Side-chain changes in a nanobody against a DUF3791 protein

The target is a DUF3791 domain-containing protein from Bacteroidales: MSEKTEMMADMVKNLAALLTERYSNMTMEEALATVFNSDTYRKVMDSRTHFYHQSPHYVFAFLEEELAKGKFE

The starting binder is a nanobody, numbered sequentially along its chain: EVQLVESGGGLVKPGGSLRLSCAASGFTISNYPMAWFRQAPGKEREFVSAILEGGIILYARSVKGRFTISRDNAKNSLYLQMNSLRAEDTAVYYCAAVLSNRGTQLLEPQFYWGQGTLVTVSS

The two are predicted to dock like this:
């Protein structure tokens, strides 16, 4: 794996971990499914966005905002 | 119809190796995140490894360096090579797929699950 793909993989793991920390009833399986279905995940995987370079907490704020909005679309 | 069928589980001694297979039908595995989870008796199901679209790979910290996830797109199959097995790796191993659902169920788990294959690591 390239350095870029390792950073992307690490970011996905960090987002899932932050979800389980923020939401104590959320399992890791639920957290990963949530991340994989998010637009934030798509941005992390798109090398053109540079999201994978950002801090996990910065990116997590985008994920939380997305979840708040997507819940009622 | 979507199906995931695991195989390759068995009894193995500590330090041994085992290769799990997951045959998928009803969808093309290269288009979706695919994962392995495991569940030991009396414990919650835990993440083991995933391979994402584009070939990006994730491992749980407990298995990194010992387990290798892979897929064979021609056979529509997912694999887990398990080396340096330990007693704590004893569990039922499940193959799972995330098939996108963009509706009102975004926050609920959307994994499709196989029935699992038992791995027992014992002296």
């Amino acid at each position: 794996m390239s350095e870029k793909t390792e950073m992307m993989a690490d970011m996905v793991k960090n987002l899932a971990a932050l979800l389980t920390e923020r939401y104590s009833n959320m399992t890791m399986e639920e957290a990963l499914a949530t991340v994989f279905n998010s637009d934030t995940y798509r941005k992390v995987m798109d090398s053109r966005t540079h999201f994978y370079h950002q801090s996990p907490h910065y990116v997590f704020a985008f994920l939380e905002e997305e979840l708040a909005k997507g819940k009622f679309e | 119809e979507v199906q995931l069928v695991e195989s390759g589980g068995g009894l193995v001694k500590p330090g041994g190796s085992l290769r799990l297979s997951c045959a998928a039908s009803g969808f093309t595995i290269s288009n979706y995140p695919m994962a392995w989870f495991r569940q030991a008796p009396g414990k919650e199901r835990e993440f083991v490894s995933a391979i994402l679209e584009g070939g990006i790979i994730l491992y749980a910290r407990s298995v990194k360096g010992r387990f290798t996830i892979s897929r064979d797109n021609a056979k529509n199959s997912l694999y887990l090579q398990m080396n340096s097995l330990r007693a704590e790796d004893t569990a039922v191993y499940y193959c799972a797929a995330v098939l996108s659902n963009r509706g009102t169920q975004l926050l609920e788990p959307q994994f499709y699950w196989g029935q699992g294959t038992l791995v027992t690591v014992s002296s």

All structures here are computed models of the two proteins together, and every outcome is a prediction drawn from them rather than a measurement.

What happens when Ile56, in the binder's CDR2, changes to Val? The predicted effect is positive. Both side chains rest against the target's Thr5, Met8, Ala9 and Met45, a largely nonpolar patch of helical surface. Val keeps the branch next to the backbone that Ile has but is one carbon smaller, so it may fit more comfortably, though the unchanged partners do not show why. This mutant becomes the template, the best design so far and the basis for the next change.

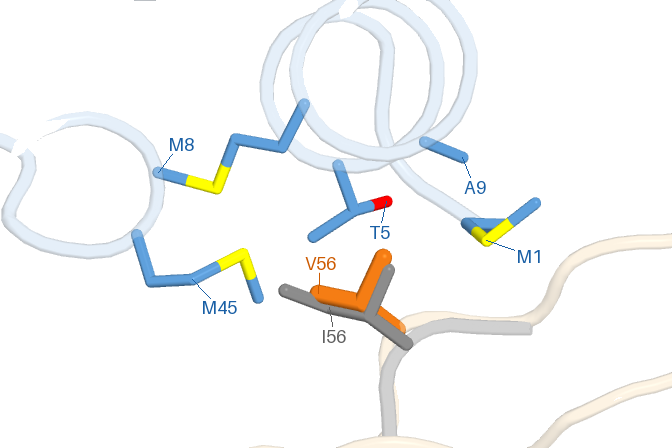
Ile56 to Val beside target Thr5, Met8, Ala9 and Met45, with the old side chain gray, the new one orange and target residues blue. These views use one predicted model apiece and draw its polar contacts as dashes; the text counts only contacts that most of the models share.

How does the binder fare with Pro109 to Ala in CDR3? The calculation favors it. Pro lies against the target's Ala33 and Thr34, whereas Ala meets Ala33 and Asn37, and binder Leu107 gives up its contact with target Lys71. Removing the proline ring frees the backbone, which may let the loop settle better along this helix. Ala109 joins Val56 in the template.

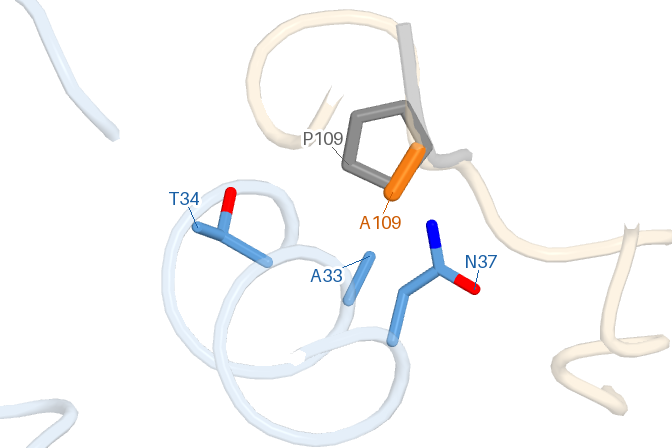
Pro109 to Ala, with target Ala33, Thr34 and Asn37.

What about Leu52 to His in CDR2? This mutant is a far poorer predicted binder. Leu sits among the target's Phe36, Tyr41 and Met45, and His keeps only the latter two. Binder Glu53 also loses its hold on target Tyr41, and the backbone of binder Tyr59 loses a hydrogen bond to target Lys13. New contacts from binder Ala50 to target Phe36 and binder Leu106 to target Thr34 do not compensate. A flat, polar ring probably suits this hydrophobic cluster badly, and Leu52 stays.

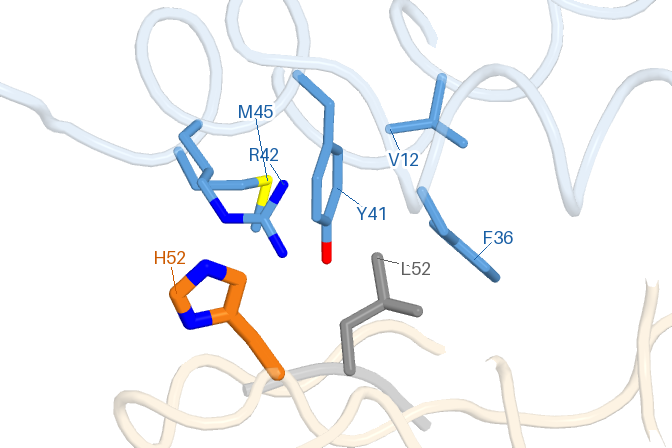
Leu52 to His, with target Phe36, Tyr41 and Met45 among the residues drawn.

What follows from changing the binder's Val56 to Tyr? The predicted effect is strongly negative. Val nestles against target Thr5, Met8, Ala9 and Met45, but with Tyr the binder cannot be placed reliably on the target, so its new contacts are unknown. A plausible reading is that the site has no room for an aromatic ring. The template keeps Val.

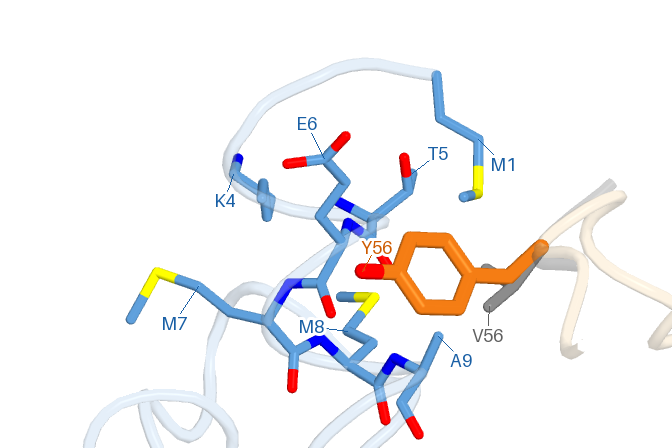
Val56 to Tyr, laid onto the template's pose near target Thr5, Met8 and Ala9.

How does a charge reversal in CDR2, Glu53 to Arg, turn out? It is expected to hurt a great deal. Glu lies against the target's Tyr41 and forms a hydrogen bond with it, while Arg only grazes that residue. The lost bond need not be the cause: a long, positive side chain may itself be unwelcome here, perhaps because the target's next residue is Arg42. Glu53 remains.

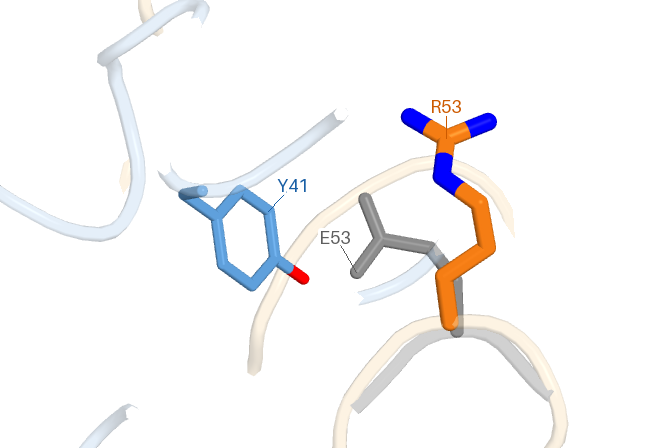
Glu53 to Arg beside target Tyr41.

What if the binder's Val56 changes to Leu? The calculation strongly disfavors this mutant. Val reaches target Thr5, Met8, Ala9 and Met45, but Leu retains only Met45. Other contacts shift too: binder Glu53 leaves target Tyr41, and binder Phe37 moves from target Glu29 to Leu32. Leu branches one carbon farther from the backbone than Val, which suggests that shape matters here as well as hydrophobicity. Val56 is kept.

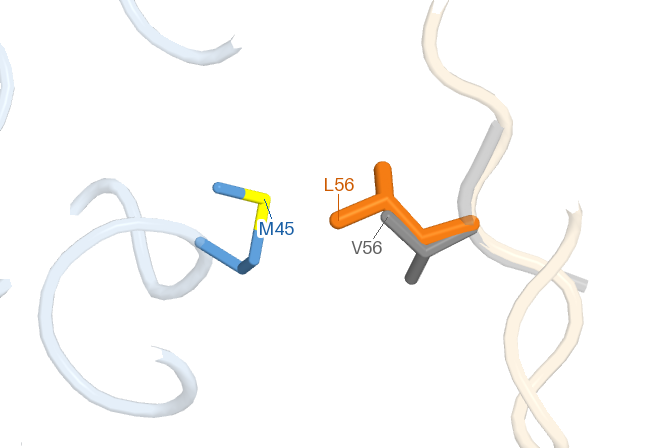
Val56 to Leu near target Met45, with the template laid onto the new pose.

In CDR3, what does Phe111 to Met do? It gives a much poorer predicted binder. The Phe ring spans Glu29, Leu32, Ala33 and Phe36 along one face of a target helix, whereas Met contacts Ala33 alone. Although Met is hydrophobic, its thin, flexible chain apparently cannot cover the surface that a broad ring does. Phe111 stays in the template.

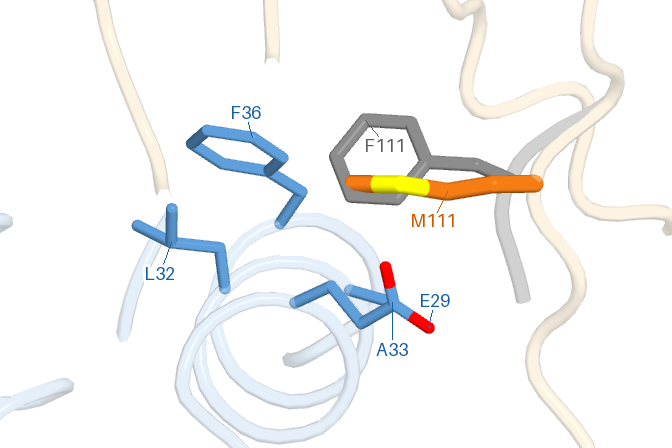
Phe111 to Met, with target Glu29, Leu32, Ala33 and Phe36.

And Leu107 to Tyr, in the same binder loop? Predicted binding is about unchanged. Leu touches the target's Leu67, and Tyr instead reaches Gly70 and Lys71 near the target's C-terminus. One contact patch seems to be traded for another of similar worth, and the template retains Leu107.

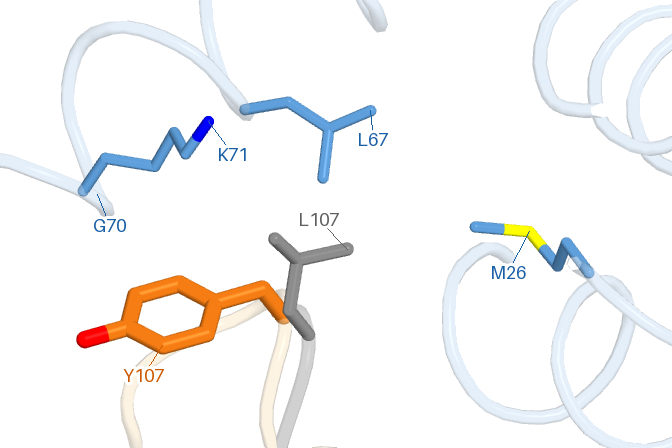
Leu107 to Tyr, with target Met26, Leu67, Gly70 and Lys71.

With Ala109 now in the binder, what is the result of Val56 to Ile? The predicted effect is negative. Ile meets the same target residues as Val, namely Thr5, Met8, Ala9 and Met45, but the hydrogen bond from the backbone of binder Tyr59 to target Lys13 disappears. The extra carbon may nudge this stretch of CDR2 out of position. That agrees with the earlier comparison of these two residues, and Val56 carries on.

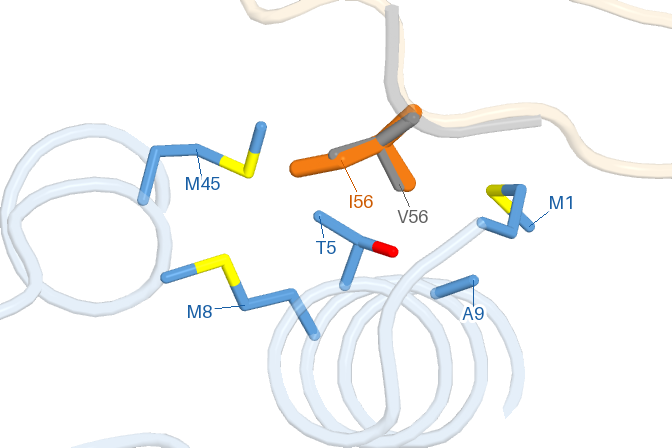
Val56 to Ile, with target Thr5, Met8, Ala9 and Met45.

How does CDR1 respond to Pro33 to Asn? The change is expected to hurt. Asn preserves Pro's contact with target Phe36 and adds a hydrogen bond to target Tyr41, while binder Lys64 gains a salt bridge with target Glu6. However, binder Glu53 loses its own bond and contact with Tyr41, and binder Val56 parts from target Met8. The new polar interactions may be worth less than the lost packing and the rigidity of proline. Pro33 is retained.

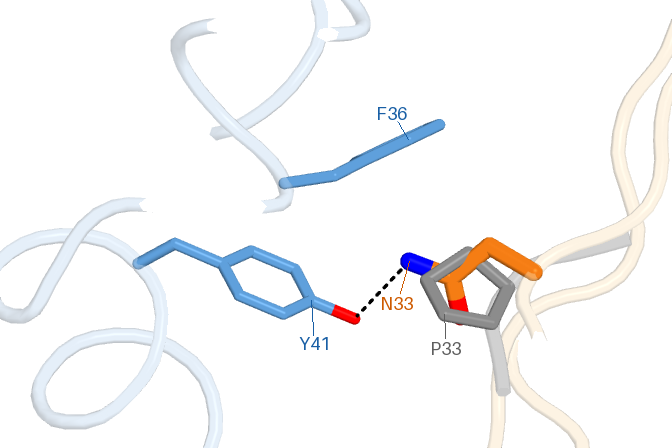
Pro33 to Asn beside target Phe36 and Tyr41.

What comes of Ala50 to Tyr in CDR2? The calculation disfavors it heavily. Ala only brushes the target's Phe36, while Tyr presses against Val12, Leu32 and Phe36. Binder Leu106 picks up target Thr34, but the backbone bond from binder Tyr59 to target Lys13 is lost. The large ring may act as a wedge, touching more of the target while spoiling the surrounding fit. The template keeps Ala50.

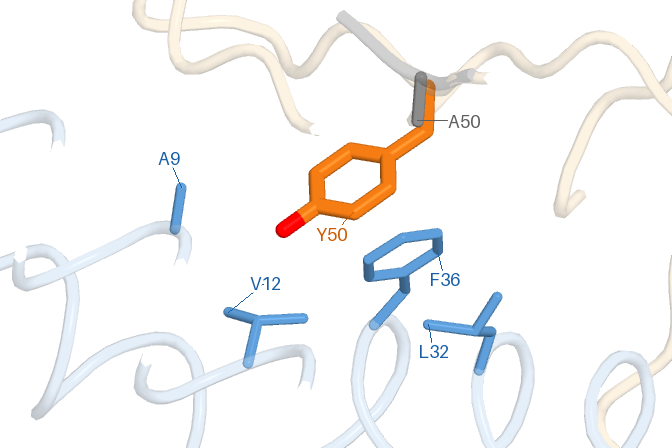
Ala50 to Tyr, with target Ala9, Val12, Leu32 and Phe36.

What if the binder's Phe111 changes to Ile? This mutant is a far poorer predicted binder. Phe covers target Glu29, Leu32, Ala33 and Phe36, whereas the Ile mutant yields no trustworthy arrangement of the complex from which to read contacts. Together with the Met result, this suggests that the site needs the reach and flat face of the ring. Phe111 remains.

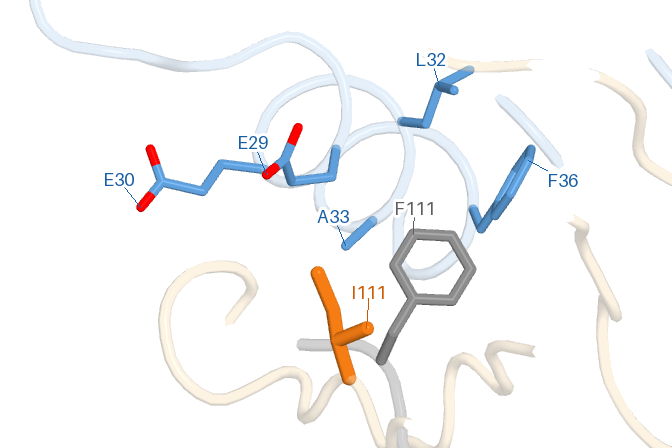
Phe111 to Ile, shown with target Glu29, Leu32, Ala33 and Phe36.

Where does Leu106 to Tyr, in CDR3, leave the binder? The predicted effect is roughly neutral. Both residues lie against the target's Asn37, Ser38, Glu66 and Leu67, and Tyr adds a hydrogen bond to Glu66. Polar groups must give up water to pair with each other, which may be why the extra bond brings no clear gain. Leu106 stays.

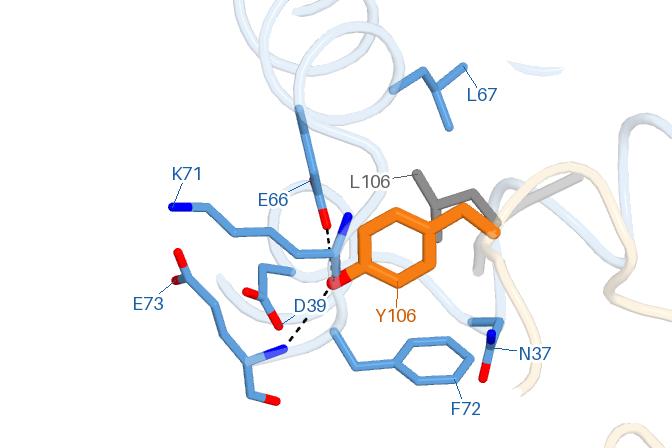
Leu106 to Tyr, with target residues including Asn37, Glu66 and Leu67.

What does Val98 to Phe do, also in CDR3? It is expected to help. Val contacts the target's Ala33 and Phe36, and Phe holds both while extending to Asn37. There seems to be room here for a ring that covers more of the helix and gives target Phe36 an aromatic neighbor. Phe98 enters the template alongside Val56 and Ala109.

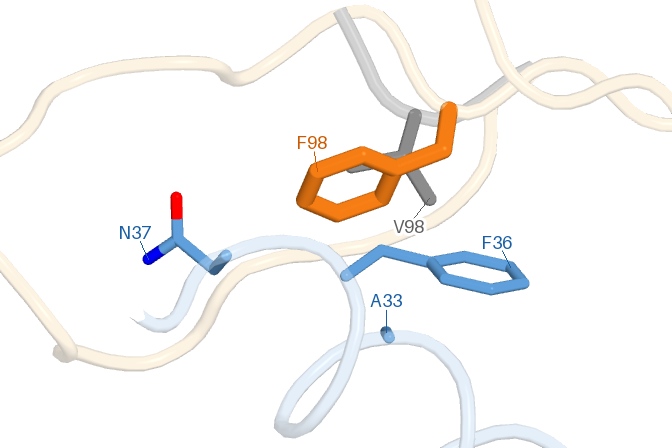
Val98 to Phe, with target Ala33, Phe36 and Asn37.

How does Phe98 to Asn compare with this new template? The mutant is a poorer predicted binder. Asn still touches target Phe36 and forms a hydrogen bond with target Asn37, but it no longer reaches Ala33. Binder Leu106 also gains a contact with target Thr34. Broad nonpolar coverage appears to count for more at position 98 than a polar bond, so Phe98 is carried forward.

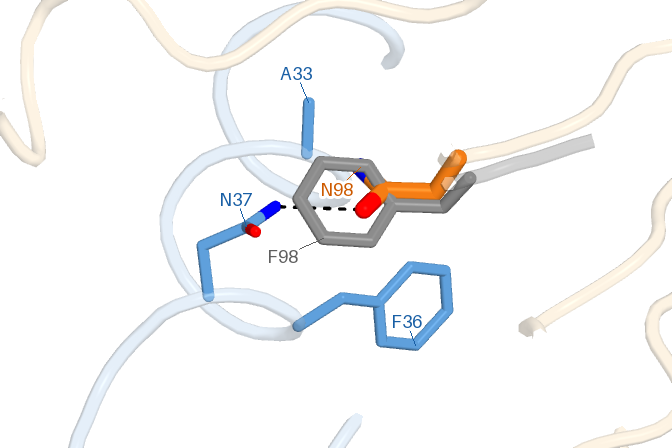
Phe98 to Asn, with target Ala33, Phe36 and Asn37.

Back in CDR2, what happens with Leu58 to Arg? The predicted effect is sharply negative. Leu lies along a target helix at Ala9, Val12 and Lys13, and with Arg the modeled complex is too uncertain to interpret. A likely difficulty is that a positive charge would sit on nonpolar surface, next to the equally positive target Lys13. Leu58 is kept.

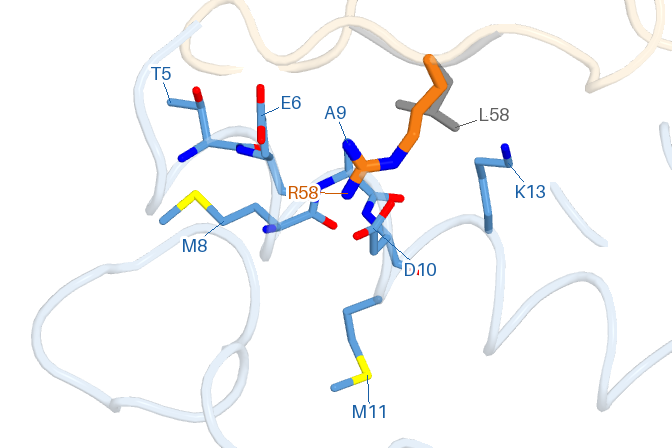
Leu58 to Arg, laid onto the template's pose near target Ala9, Asp10 and Lys13.

What about the binder's Glu53 to Pro? The calculation has no clear preference. The hydrogen bond to target Tyr41 goes, and Pro merely skims Tyr41 and Met45. Binder Leu52 also loses Tyr41, while binder Leu106 gains target Thr34. The bond therefore looks dispensable, and the earlier Arg result more likely reflects that residue's charge or length. The template continues with Glu53.

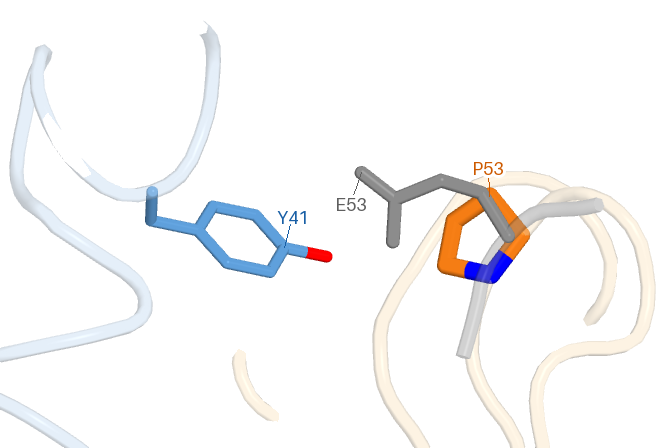
Glu53 to Pro beside target Tyr41.

How does Tyr59 to Glu, farther along CDR2, fare? The mutant is about as good a predicted binder as the template. Either residue forms a hydrogen bond to target Lys13 through its backbone, which probably explains why a very different side chain matters so little. Tyr59 remains.

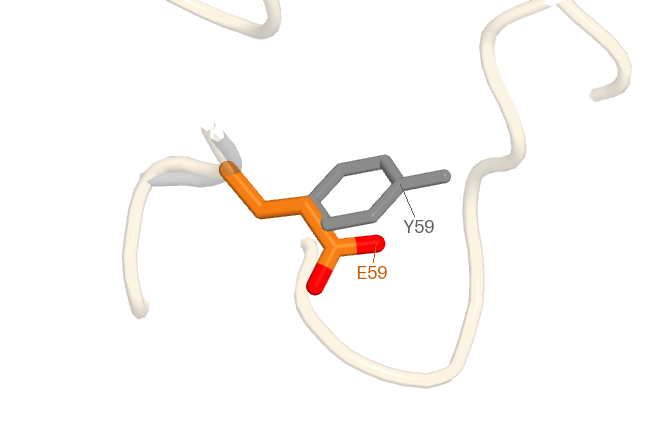
Tyr59 to Glu, with no target residue close enough to be drawn.

What is the effect of Arg102 to Thr in CDR3? It is expected neither to help nor to hurt. Arg makes only glancing contact with the target's Asn37 and Arg42, and Thr has no consistent partner, although binder Leu106 gains target Thr34. Position 102 seems to contribute little with either residue, and Arg102 stays.

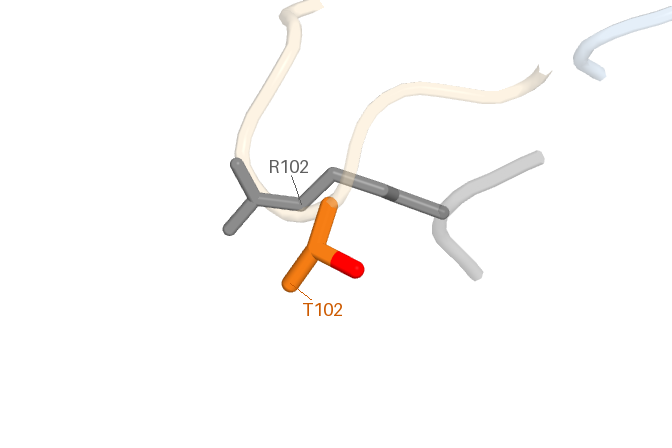
Arg102 to Thr, with the template laid onto the new pose and no target residue near enough to show.

The best design overall combines Ile56 to Val, Pro109 to Ala and Val98 to Phe. It is a far better predicted binder than the start, and its interface is modeled with confidence.

Its sequence is: EVQLVESGGGLVKPGGSLRLSCAASGFTISNYPMAWFRQAPGKEREFVSAILEGGVILYARSVKGRFTISRDNAKNSLYLQMNSLRAEDTAVYYCAAFLSNRGTQLLEAQFYWGQGTLVTVSS

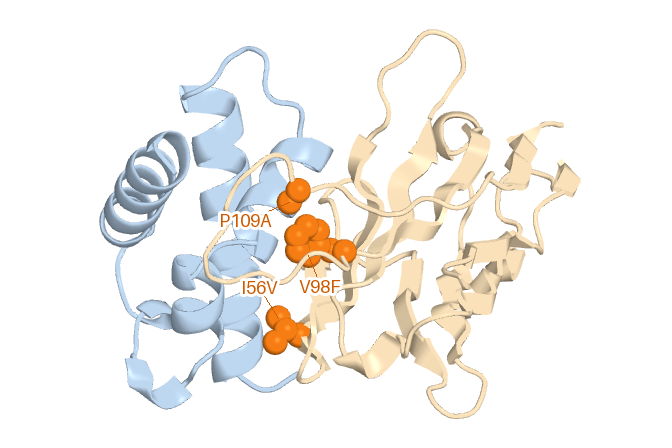
The whole final complex, with the target pale blue, the binder pale orange and the side chains that differ from the start as orange spheres.

The predictions favor a binder that covers this target's helices with closely fitted nonpolar side chains. Along the target helix from Glu29 to Asn37, they prefer aromatic Phe at binder positions 98 and 111, and Ala over Pro at 109. Binder Pro33 adds contact with target Phe36. The binder's framework, which no mutant tests, also takes part: Phe47 meets target Leu32, Phe37 and Trp113 meet target Glu29, and Arg45 forms a salt bridge with that same glutamate.

In CDR2, the predictions favor Leu52 against target Phe36, Tyr41 and Met45, compact Val56 against target Thr5, Met8, Ala9 and Met45, and Leu58 against target Ala9, Val12 and Lys13. Binder positions 59, 102, 106 and 107 each tolerate the one alternative tried, and 53 tolerates Pro. What the calculation disfavors in the binder is added bulk at 50 or 56, Arg at 53 or 58, the polar replacements tried at 33, 52 and 98, and loss of the ring at 111. On this surface, a side chain of the fitting size and shape is expected to do more than an added hydrogen bond.